Changing an antibody against a Vitreoscilla DUF4031 protein

The target is a DUF4031 domain-containing protein from Vitreoscilla: MTVWVDDMRIVKNGQDRCHLLADSWEEMHAFALQQLQLPKQRFHAASRLPHYDITWAERDRAIALGAILIHRRELVKKAHVLLAQKPFLTDEN

The starting antibody Fv, numbered sequentially along each chain, is: VH: QVQLQQSGAELMNPGASVKISCKSTGYTFDLDLAEWVKQRPGHGLEWMGEIFPDVGVTNHNEKFKGKAIFTADASSNTAYMELSSLTSEDSAVYYCARRDMDDEGGAVYWGQGTLVTVSA VL: DVLMTQTPLSLPVSLGDQASISCRSSQTLRTFFNLLRIEWYLQKPGQSPKLLIYKVSNRASGVPDRVSGSGSGTDFTLKISRVEAEDLGVYYCFQYYLRTLTFGGGTKLEIK

Predicted structure:
Amino acid sequence: MTVWVDDMRIVKNGQDRCHLLADSWEEMHAFALQQLQLPKQRFHAASRLPHYDITWAERDRAIALGAILIHRRELVKKAHVLLAQKPFLTDEN
Amino acid sequence: QVQLQQSGAELMNPGASVKISCKSTGYTFDLDLAEWVKQRPGHGLEWMGEIFPDVGVTNHNEKFKGKAIFTADASSNTAYMELSSLTSEDSAVYYCARRDMDDEGGAVYWGQGTLVTVSA
Amino acid sequence: DVLMTQTPLSLPVSLGDQASISCRSSQTLRTFFNLLRIEWYLQKPGQSPKLLIYKVSNRASGVPDRVSGSGSGTDFTLKISRVEAEDLGVYYCFQYYLRTLTFGGGTKLEIK
Repeated sequence: MTVWVDDMRIVKNGQDRCHLLADSWEEMHAFALQQLQLPKQRFHAASRLPHYDITWAERDRAIALGAILIHRRELVKKAHVLLAQKPFLTDEN
Repeated sequence: QVQLQQSGAELMNPGASVKISCKSTGYTFDLDLAEWVKQRPGHGLEWMGEIFPDVGVTNHNEKFKGKAIFTADASSNTAYMELSSLTSEDSAVYYCARRDMDDEGGAVYWGQGTLVTVSA
Repeated sequence: DVLMTQTPLSLPVSLGDQASISCRSSQTLRTFFNLLRIEWYLQKPGQSPKLLIYKVSNRASGVPDRVSGSGSGTDFTLKISRVEAEDLGVYYCFQYYLRTLTFGGGTKLEIK
């Protein structure tokens, strides 16, 4: 039960960005929305590799809260573990 | 300019195996994804599976587990698909497609297709 | 298993007509953040497929404004407002949901 952040450097709006995901859908959303307090729009559900976009400042906060830094290539392995699970069902979106 | 070059057409005996290559040039993918698509003569497209060449992670259409093996050589930008125990059902054009998963999905590059013919 | 039902199988048109192609997914569940995604491809005779639409409604580079995608839930539509000769061929929808990726059966757009 681990939250993962990567080492990517994607510049958006003058800020360096990277990715966040976790071992389960429930853990990922709870960490991102509740602990890190990201806006819901940071979730990229349209990607073949679902994730949250975070800034490097947000990554530093995530690491301080217990997230583990990994290489961006390893993120693919974590995403495939996540995609093998059924998402947590909610109300109509 | 990105170009995907697939290996040439193959005429195969039943029961044999064939390995098809898909080499990309003209672009360095940040997070490379290679996909394989089957099209039998007169039929639609059928997604077979995918590989992330840099890490070797694969995902198969269940129908093709045991039929197709996906591998890659990241240093040469080449993805491979091996088909085993060939039958007439395997006679088709096989396409590779490549995309960069960091690009949000707006660009897909296709190979020219490889015709595999399995003799009766 | 996720099934994609694409209709019609054949769509005869005159040049200048509007064309509409439907794609329906058997996947009906609403999930957290809606993970169902649709792409549309055109394949001309003797050619590789070409991406037209990604993420339901976004046009790929070089695709004219007369081609549009829409839809939600399980029902998705590709529209061509004024058919030109270059639009003729077979159209495929492509769905991905988690690790399941599936093409529709195809729709041949042809001159009547």

All structures and outcomes here are computed predictions, not measurements.

Heavy D102 grazes target H19, and light T31 skims target P87, L89 and T90. True or false: heavy D102E with light T31P changes binding very little? True, as predicted. E102 hydrogen-bonds to target H19 and meets M8 and I10, while P31 keeps no lasting contact. The starting design remains the reference.

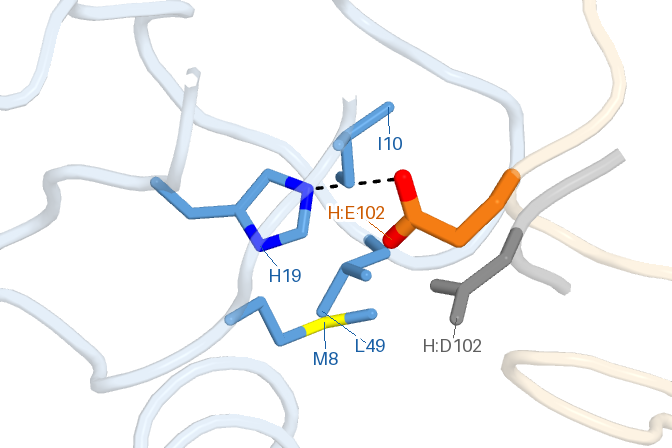
Heavy D102E near target M8, I10, H19 and L49, with the old side chain gray, the new orange and the target blue. Only one of the repeated predictions is pictured each time, with dashes for its possible hydrogen bonds; only those that persist from model to model count as bonds in the text.

Heavy D30, in CDR-H1, brushes target R72. Is heavy D30Y a gain, a loss or neutral? Neutral in the model. The ring rests against target M8 and I10 and the backbone hydrogen-bonds to R72, without evident benefit.

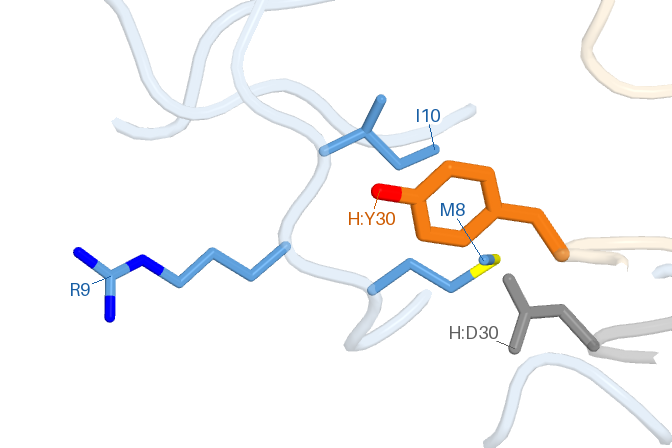
Heavy D30Y near target M8, R9 and I10.

Light F32, in CDR-L1, leans on target T90. Briefly, what does light F32T do to binding? Essentially nothing, by prediction. Threonine meets target F88 instead, suggesting that the ring is dispensable.

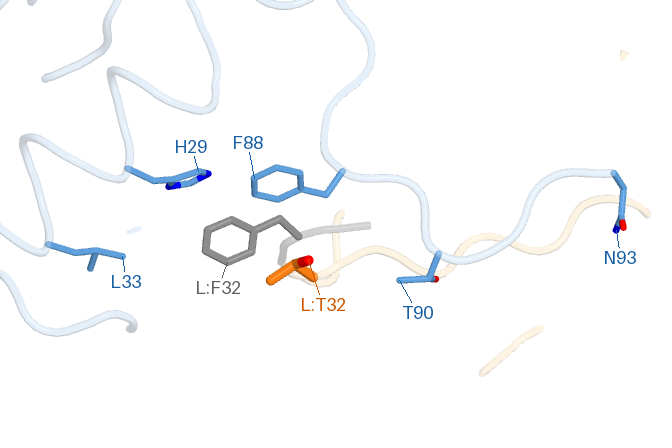
Light F32T near target H29, L33, F88, T90 and N93.

Light L35 touches target W25, F43, A45 and P87; light Y96 lies against target R48 and hydrogen-bonds to the A46 backbone. What happens with light L35M and Y96F? Predicted binding stays level. M35 retains target F43 and A45, and F96 retains R48. The hydrogen bond leaves with the hydroxyl and appears inessential.

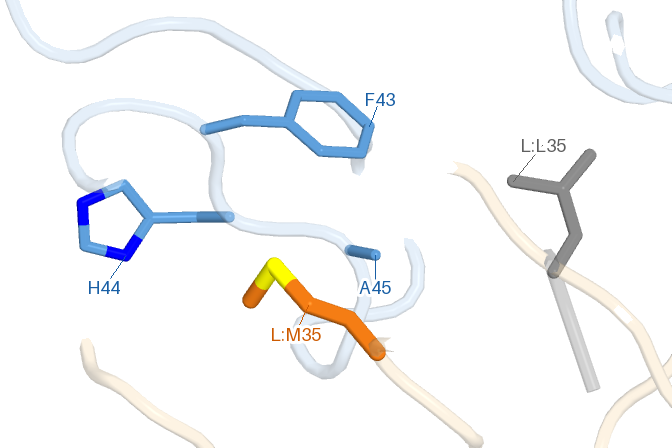
Light L35M near target F43, H44 and A45, with the old binder overlaid on the new pose.

Could you say whether heavy D102N, replacing the aspartate that grazes target H19, makes the antibody attach better? No, modelled binding is about as before. Asparagine hydrogen-bonds to target H19, so a negative charge seems optional in this reference.

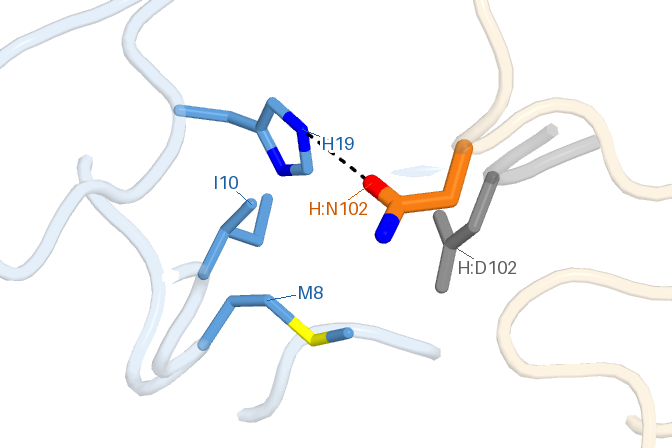
Heavy D102N near target M8, I10 and H19.

Light L35 sits among target W25, F43, A45 and P87. True or false: light L35H changes binding very little? True, the model says. Histidine trades those greasy contacts for a hydrogen bond to the target F43 backbone, perhaps an even exchange.

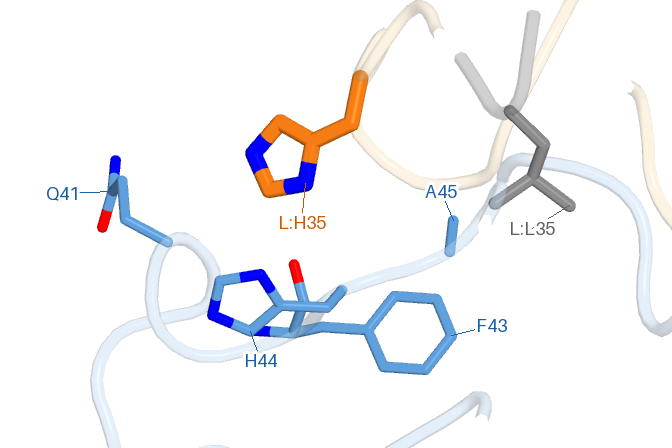
Light L35H near target Q41, F43, H44 and A45, with the old binder overlaid on the new pose.

In CDR-H2, heavy F52 covers target L49 and V76, and heavy V55 meets target R73, V76 and K77. Is heavy F52L with V55E a gain, a loss or neutral? A predicted loss, with no reliable pose. Removing a ring and placing a charge beside target V76 could each weaken hydrophobic contact, but this step cannot separate them.

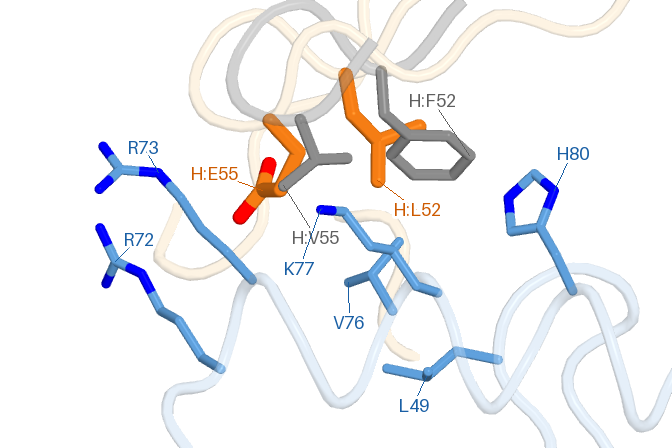
Heavy F52L and V55E near target L49, R72, R73, V76, K77 and H80.

Heavy R99, in CDR-H3, holds its positive charge close to target R48. Briefly, what does heavy R99K do? It has no clear predicted effect. Lysine keeps the charge but makes no stable target contact, so any repulsion relieved apparently matters little.

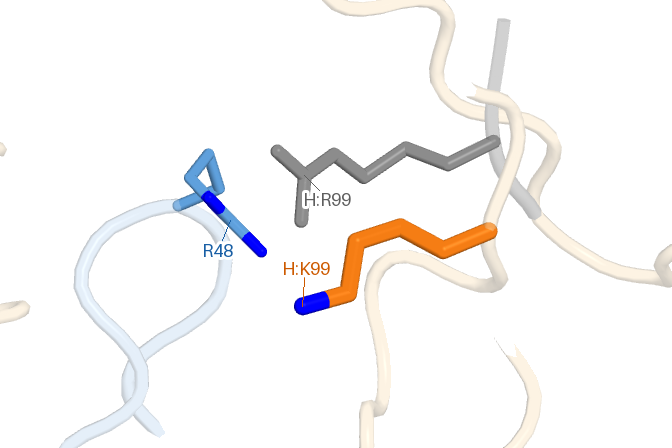
Heavy R99K near target R48.

Light R37 touches target A45 and A46, while light Y96 engages the target A46 backbone and R48. What happens with light R37N and Y96T? Computed binding stays level. N37 falls out of contact and T96 only skims target S47 and R48, suggesting that neither original side chain is essential.

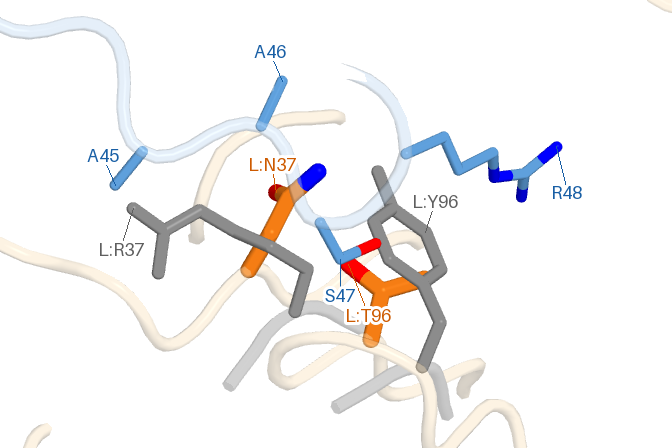
Light R37N and Y96T near target A45, A46, S47 and R48.

Heavy V55 rests on target R73, V76 and K77, and light L101, in CDR-L3, flanks target R48. Does the antibody attach better after heavy V55Y with light L101Y? No, it is predicted to attach far less well, and its placement becomes uncertain. Either tyrosine might fit poorly, and neither is tested alone. The reference is still the starting design.

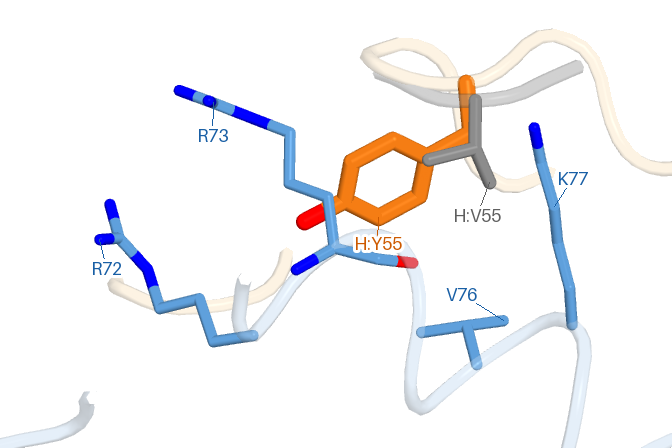
Heavy V55Y near target R72, R73, V76 and K77, with the variant overlaid on the earlier pose.

Heavy V55 lies along the target helix carrying R73, V76 and K77. True or false: heavy V55W changes binding very little? False; predicted binding improves, and this becomes the reference. Tryptophan keeps target R73 and V76, reaches M8 and hydrogen-bonds to the R72 backbone. A broad ring bearing a hydrogen-bond donor probably suits this surface, so bulk here is unlikely by itself to explain the previous step.

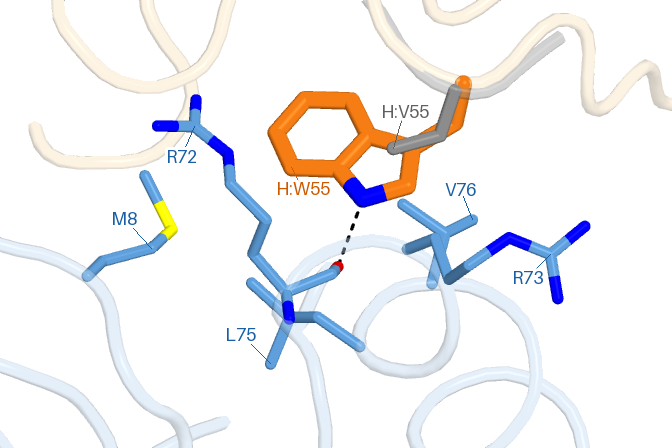
Heavy V55W near target M8, R72, R73, L75 and V76, with the old binder overlaid on the new pose.

Light L101 presses against target R48. Is light L101R a gain, a loss or neutral? A large predicted loss, leaving no trustworthy pose. Arginine could both repel and crowd target R48. Crowding would also fit the earlier variant containing light L101Y.

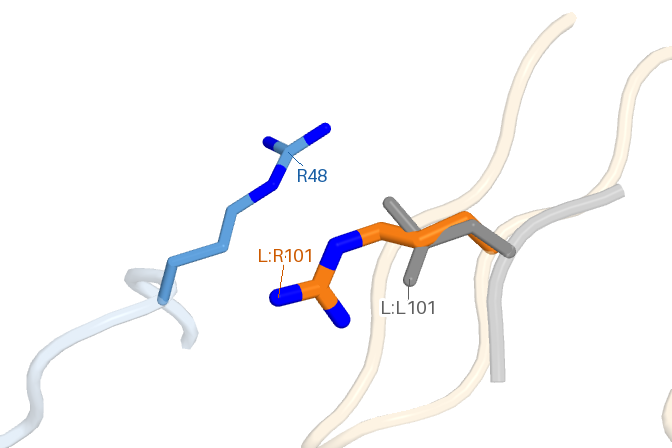
Light L101R near target R48.

Heavy M101, in CDR-H3, touches target R48 and hydrogen-bonds through its backbone to target S47. Briefly, what does heavy M101G do? It improves predicted binding and joins heavy V55W in the reference. Glycine keeps the bond to target S47 and adds backbone-to-backbone hydrogen bonds with R48 and L49. Heavy E104 also gains contact with target H44 and bonds to the A45 and A46 backbone. Shedding the side chain probably lets the two loops settle closer together.

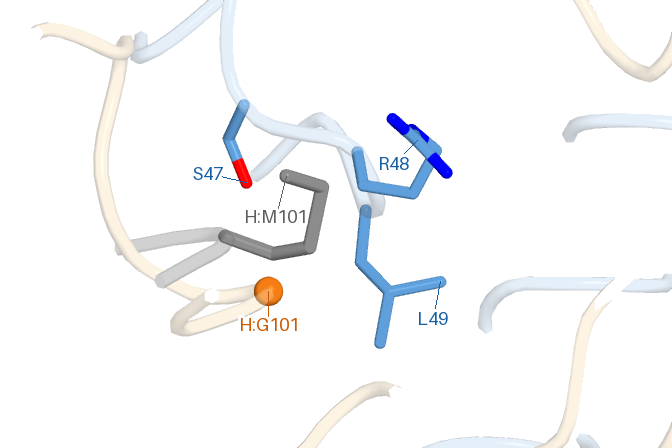
Heavy M101G near target S47, R48 and L49.

Heavy R99 now touches target R48 despite their like charges. What happens with heavy R99F? Predicted binding deteriorates sharply. Phenylalanine still meets target R48, but heavy G101 loses its bond to target S47. Since lysine was tolerated in an earlier reference, this position may need a flexible, positive side chain to support the loop.

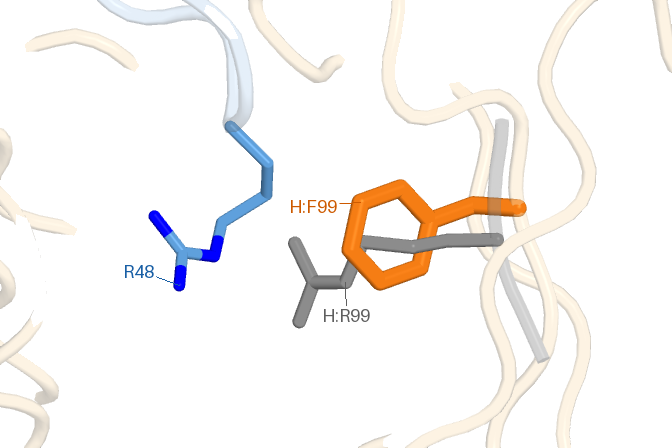
Heavy R99F near target R48.

Heavy D102 now forms a salt bridge with target K12 and hydrogen-bonds to target H19 and H51. Could you say whether heavy D102H makes the antibody attach better? No, modelled binding is far worse, with no dependable pose. Histidine gives up the negative charge, and its ring may not fit this polar cluster. Glutamate and asparagine were tolerated, but before these contacts had developed.

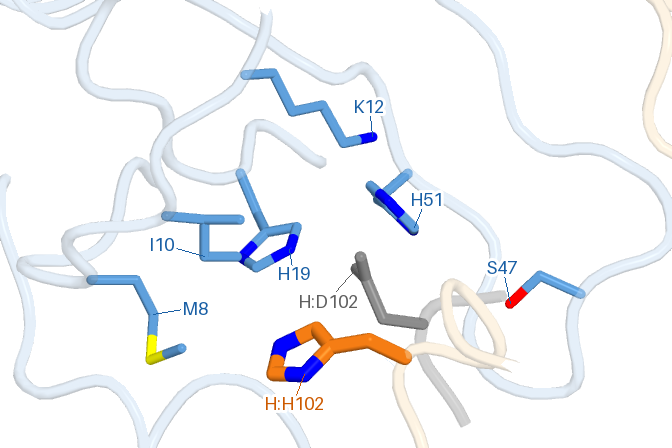
Heavy D102H near target M8, I10, K12, H19, S47 and H51.

Heavy F52 covers target L49 and V76, while heavy D54 has no lasting target contact in this reference. True or false: heavy F52Y with D54E changes binding very little? False; predicted binding improves, and both are kept. Y52 preserves the ring's contacts, and the longer E54 forms a salt bridge with target R72. That bridge is a plausible cause, though neither change is isolated.

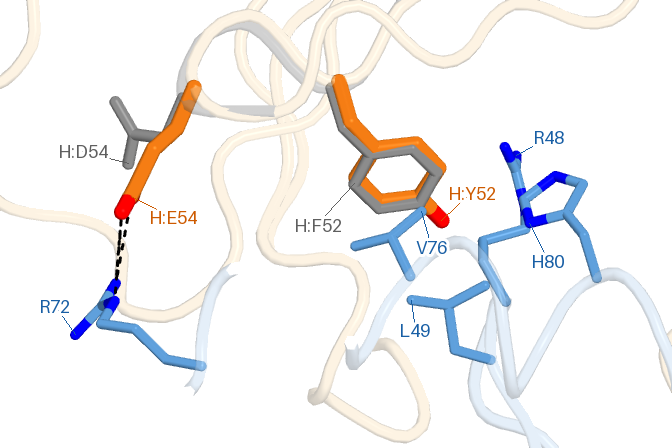
Heavy F52Y and D54E near target R48, L49, R72, V76 and H80.

The best design carries heavy F52Y, D54E, V55W and M101G, and is predicted to bind far better than the start, with a confidently modelled interface: VH: QVQLQQSGAELMNPGASVKISCKSTGYTFDLDLAEWVKQRPGHGLEWMGEIYPEWGVTNHNEKFKGKAIFTADASSNTAYMELSSLTSEDSAVYYCARRDGDDEGGAVYWGQGTLVTVSA VL: DVLMTQTPLSLPVSLGDQASISCRSSQTLRTFFNLLRIEWYLQKPGQSPKLLIYKVSNRASGVPDRVSGSGSGTDFTLKISRVEAEDLGVYYCFQYYLRTLTFGGGTKLEIK

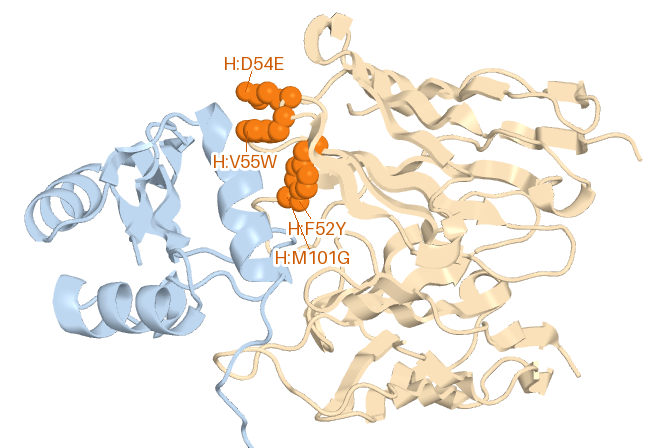
The final complex, with the target pale blue, the binder pale orange and the changed side chains as orange spheres.

What does this target want from a binder? The predictions favor surrounding target R48 with acids at heavy E35 and E50, neither varied here, and a compact hydrophobic leucine at light 101. They favor glycine at heavy 101 for backbone bonding to the target loop, a flexible basic residue at heavy 99, and aspartate at heavy 102 for target H19 and H51. Along the target helix, they favor an aromatic ring at heavy 52, tryptophan at heavy 55 and, less certainly, glutamate at heavy 54 to reach target R72.

Heavy 30 and light 31, 32, 35, 37 and 96 appear tolerant of the changes tried. The predictions argue against light L101R, heavy R99F and heavy D102H, and against the pairs heavy F52L with V55E and heavy V55Y with light L101Y.